The target is a DUF2922 domain-containing protein from Pectinatus, possibly just one domain of it. The site is a helical face together with neighbouring strands and loops, and the binder is a 120-residue nanobody, numbered sequentially rather than by an antibody scheme. All structures and changes in binding here are computed, not measured.

Target sequence: MAATKKLQMVFALEDGKKLTYSLSNPKDGITKAEVEAAMNSMITNNIVSKNGVAASTIAEAYVRTTENVELA

Starting nanobody: QVQLQESGGGSVQAGGSLRLSCVASGSTDNIVEMDWYRQAPGKQRELVAGIFSIGYLYYGDFVKGRFTISRDNAKNTVYLQMDSLKPEDTAVYYCAANVLLPSGALEKYWGHGTQVTVSS

Co-folded model of the target and the binder:
Amino acid sequence: MAATKKLQMVFALEDGKKLTYSLSNPKDGITKAEVEAAMNSMITNNIVSKNGVAASTIAEAYVRTTENVELA
Amino acid sequence: QVQLQESGGGSVQAGGSLRLSCVASGSTDNIVEMDWYRQAPGKQRELVAGIFSIGYLYYGDFVKGRFTISRDNAKNTVYLQMDSLKPEDTAVYYCAANVLLPSGALEKYWGHGTQVTVSS
């Protein structure tokens, strides 16, 4: 029975609001260090924004795993 | 410690296509991002597309679906497929890589660039 994985990258915007980017099927063995490096690069390159408000910091990052278990 | 080698540039007519390649060699285990930049004469270098080791990819606004970044992890190679080329795409295209150091800092490496020329 296969589980579904999504990487959740949560950014804090300059106005204090949060914005989440999701990546489906993240690689096995993904590390905090490489995820944070990617998120910091996204902030530095100004590619994360909403309504003209840019991301300023990482709020959190995690892998969400979802599995449907069939009932007996 | 990372060397980047671009290839695939050249001259094409407007509406044509080119595929750029960038091969990374050396200490490549900690590359966390590879990007394409371009620089036209008299202009600042601008981000075209990027791909992260985590699998996320992104494009500059001007791309408008005309370019596609992809990678072959087995060969440490990143590609830029450029379709529907316009004269304004004429530039030197540079590959860049961000390497995560043991300290947690990022170190950026650049290729030498490959010329793309699009004739009207």

At the start, the binder's CDR2 makes most of the contact, while CDR1 and CDR3 rest against the target helix that includes A33 to N45. Below, swapped residues always belong to the binder, and the residues they touch belong to the target.

The first variant is F52L+L106P. F52 in CDR2 lies against A38, S41 and M42, while L106 in CDR3 only grazes A37. Predicted binding is impaired. The complex has no reliable pose, and either the lost ring or proline's constraint on the loop could be responsible.

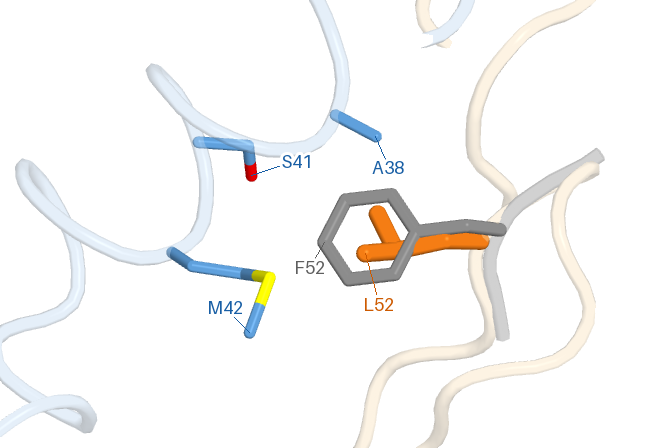
F52L beside target A38, S41 and M42, with the old side chain gray, the new one orange and target residues blue. These views use one predicted model apiece and draw its polar contacts as dashes; the text goes by what most predictions agree on, which may be fewer bonds.

In V32N+I54F, V32 in CDR1 starts out against A37, and I54 in CDR2 against I30, E34, V35 and A38. The predicted call is enhanced binding, making this the best design so far. N32 rests on E34 and hydrogen-bonds to its backbone. F54 keeps the isoleucine's partners and adds L7, M9 and L23, apparently filling a hydrophobic pocket between helix and strands. L106 also settles onto A37. This variant alone cannot divide the credit between the swaps.

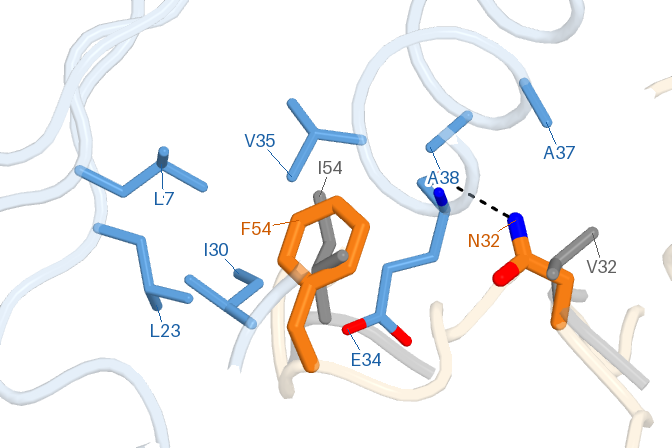
I54F and V32N with target L7, L23, I30, E34, V35, A37 and A38.

N32S+F52N replaces the asparagine bonded to the E34 backbone and the ring that now lies on A38 and M42. The model expects binding to fall steeply. No dependable pose emerges. Serine may be too short for the hydrogen bond, and asparagine too polar for the methionine surface.

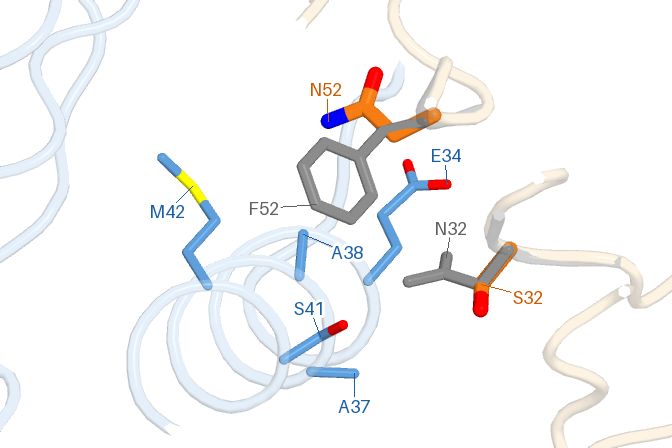
F52N and N32S laid onto the earlier design's pose, near target E34, A37, A38, S41 and M42.

Y56V changes the CDR2 tyrosine that covers M9, Y21, L23 and M42. Its predicted effect is to weaken binding greatly. The model cannot place the binder with confidence. Valine is hydrophobic, but probably too short to span this patch.

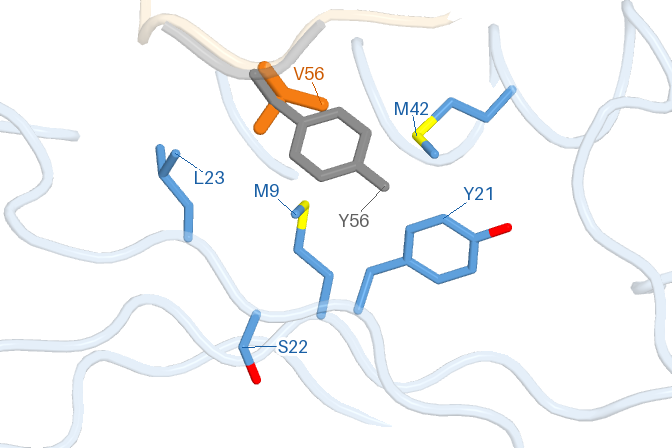
Y56V with target M9, Y21, S22, L23 and M42.

Y56T puts threonine in place of that same tyrosine. The swap seems highly unfavorable to predicted binding, and the pose is again uncertain. A hydroxyl on a short side chain appears no substitute for the ring's reach.

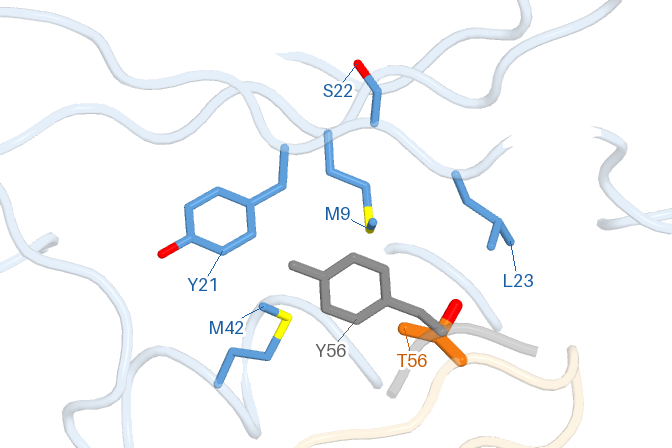
Y56T with target M9, Y21, S22, L23 and M42.

E33I+F52E alters E33 in CDR1, which hydrogen-bonds to S41, and F52, on A38 and M42. If tested, it is expected to come out behind the best design so far. I33 trades the hydrogen bond for contact with A38. E52 touches only A38, although the binder's Y58 picks up M42. Both the missing bond and a charge on a nonpolar surface are plausible costs.

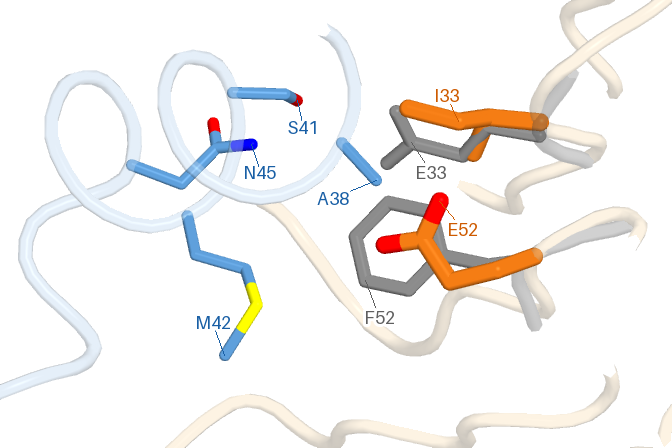
F52E and E33I with target A38, S41, M42 and N45.

L100R+L106I changes two CDR3 leucines, L100 against A33 and E34, and L106 against A37. Predicted binding is improved, and both swaps are carried forward. R100 extends across A33, E34 and A37, while I106 stays on A37. Arginine's length and its positive charge near E34 may help, but no salt bridge is modelled, and neither swap is tried alone.

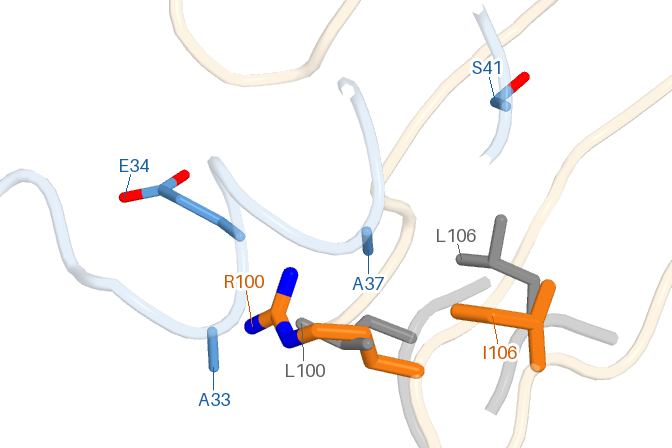
L100R and L106I with target A33, E34, A37 and S41.

Y58H swaps the CDR2 tyrosine resting on I47. The model calls it a gain in binding, so it joins the best design so far. H58 touches the same I47, leaving the gain unexplained by the contacts.

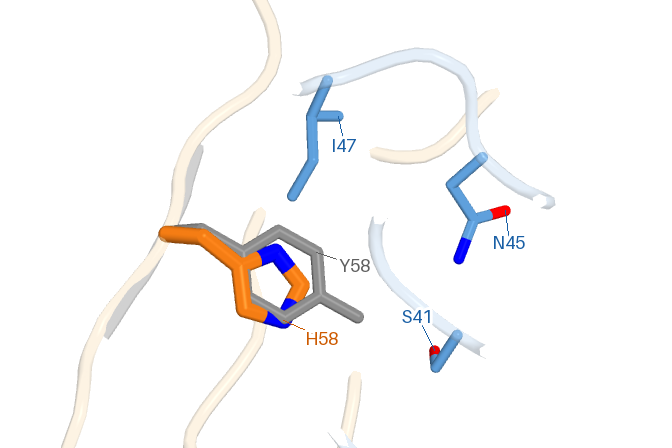
Y58H with target S41, N45 and I47.

F54I restores the starting residue where phenylalanine contacts L7, M9, L23, I30, E34, V35 and A38. Binding is expected to drop sharply. I54 no longer reaches L7. Elsewhere, the binder's Y56 loses L23, and its framework residue L47 loses N45. This single swap suggests that the ring both fills the pocket and helps seat the rest of the interface.

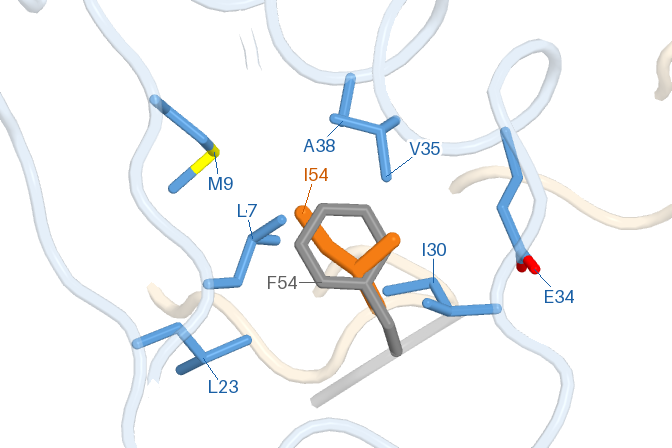
F54I with target L7, M9, L23, I30, E34, V35 and A38.

S53H replaces the CDR2 serine that hydrogen-bonds to E34. In the prediction, this weakens binding considerably. H53 still bonds to E34, so the contacts do not account for the loss, though a bulkier residue may fit the loop poorly.

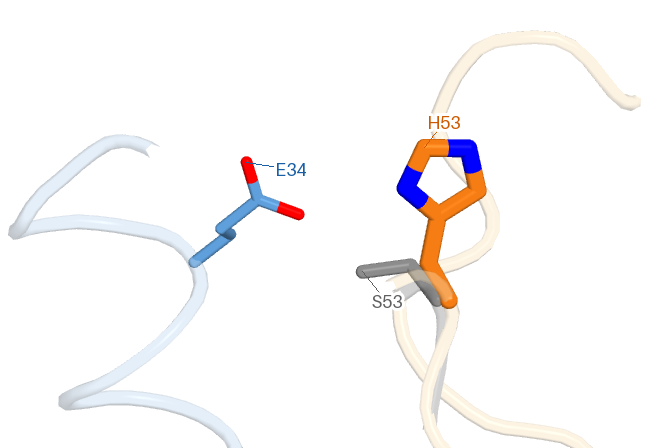
S53H beside target E34.

F54I+H58Y reverts both the phenylalanine in the pocket and the histidine on I47. The pair appears unfavorable to computed binding. I54 gives up L7, M9 and L23, while Y58 keeps I47 and adds a hydrogen bond to N45. The loss is smaller than with F54I alone. That bond may compensate in part, but since histidine is preferred alongside F54, the choice at 58 seems to depend on context.

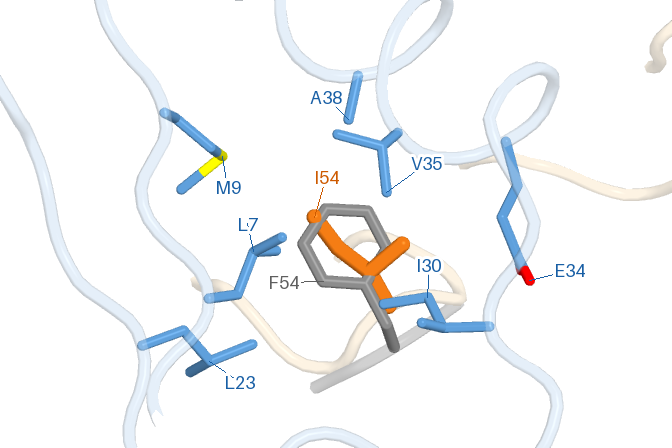
F54I with target L7, M9, L23, I30, E34, V35 and A38.

N32V returns valine to the position where asparagine rests on E34 and bonds to its backbone. The model puts it far behind the best design so far. No convincing pose remains. Valine's side chain cannot hydrogen-bond, which suggests that this design relies on the bond, even though the starting design docks without it.

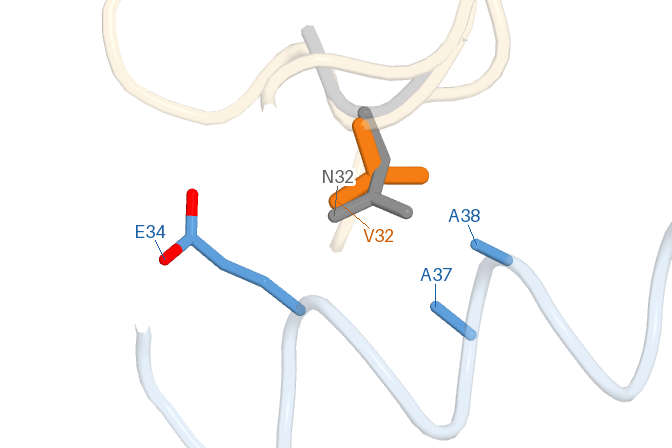
N32V with target E34, A37 and A38.

S53R exchanges the serine bonded to E34 for arginine. Predicted binding is severely impaired. Despite their opposite charges, R53 only brushes E34. As with histidine, the side chain may be too large for this spot.

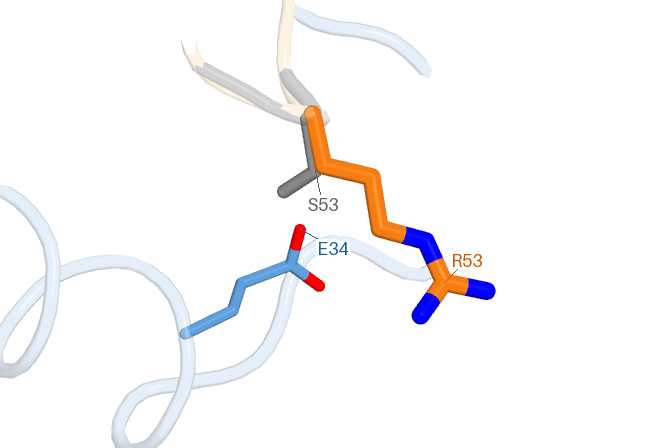
S53R beside target E34.

S53P puts proline in place of the same E34-bonded serine. The predicted call is much reduced binding, with no trustworthy pose. Proline cannot donate a hydrogen bond and may distort the loop between F52 and F54.

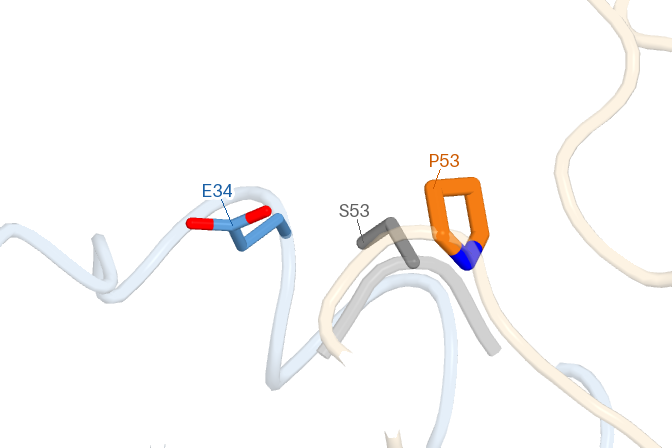
S53P beside target E34.

F52D changes only the phenylalanine, which here lies on A38, S41 and M42. The model expects a large fall in binding, and the binder's placement becomes uncertain. A short, charged side chain probably cannot cover this largely nonpolar stretch, in keeping with the other variants that replace F52.

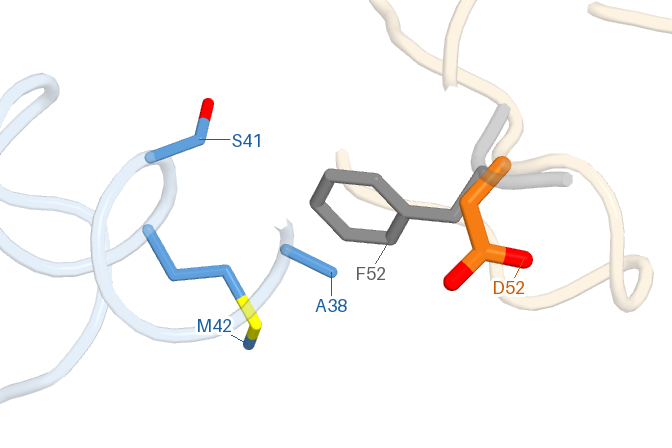
F52D laid onto the earlier design's pose, near target A38, S41 and M42.

F54Y+Y56F adds a hydroxyl to the ring in the pocket and removes one from the ring on M9, Y21 and L23. Together the swaps weaken predicted binding greatly, and the model finds no secure pose. Burying a hydroxyl at 54 could be costly, but a role for the Y56 hydroxyl cannot be excluded.

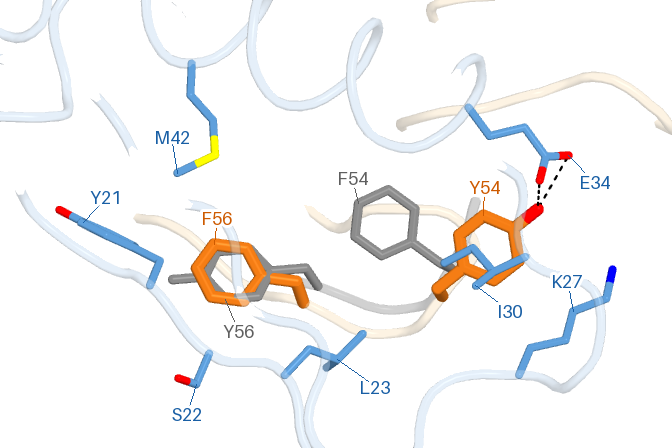
F54Y and Y56F with target Y21, S22, L23, K27, I30, E34 and M42.

The best design overall is V32N+I54F+Y58H+L100R+L106I. It is predicted to bind far better than the start, with moderate confidence in the modelled interface.

Final nanobody: QVQLQESGGGSVQAGGSLRLSCVASGSTDNINEMDWYRQAPGKQRELVAGIFSFGYLHYGDFVKGRFTISRDNAKNTVYLQMDSLKPEDTAVYYCAANVRLPSGAIEKYWGHGTQVTVSS

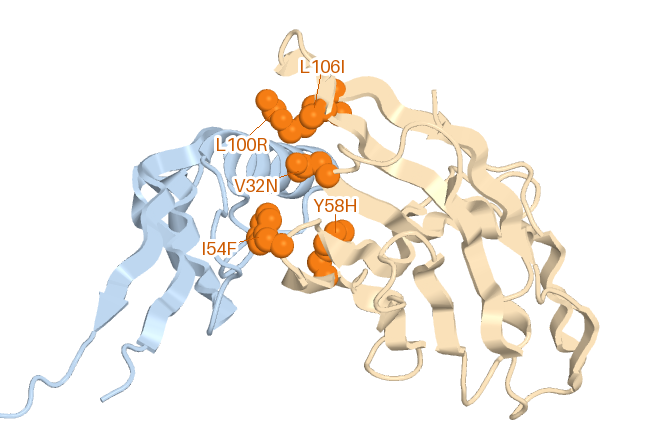
The whole final complex, with the target pale blue, the binder pale orange and side chains that differ from the start as orange spheres.

Against this target, the predictions favor three aromatic side chains in the binder's CDR2: F52 over the helix at A38 and M42, F54 in the hydrophobic pocket reaching L7, and Y56 across M9, Y21 and L23. Around them they favor compact hydrogen-bonding residues, with N32 on the backbone of the target's E34 and S53 also bonded to E34. The binder's E33 bonds to S41, and its framework residues Y37 and L47 meet N45, though none of these three is varied alone. H58 is preferred on the target's I47 when F54 is present, and R100 with I106 is favored as a pair along the helix.

The predictions argue against shrinking the three aromatics, placing a charge at 52, putting a bulky residue or proline at 53, or giving up the asparagine at 32. Even exchanging the phenylalanine and tyrosine at 54 and 56 is disfavored.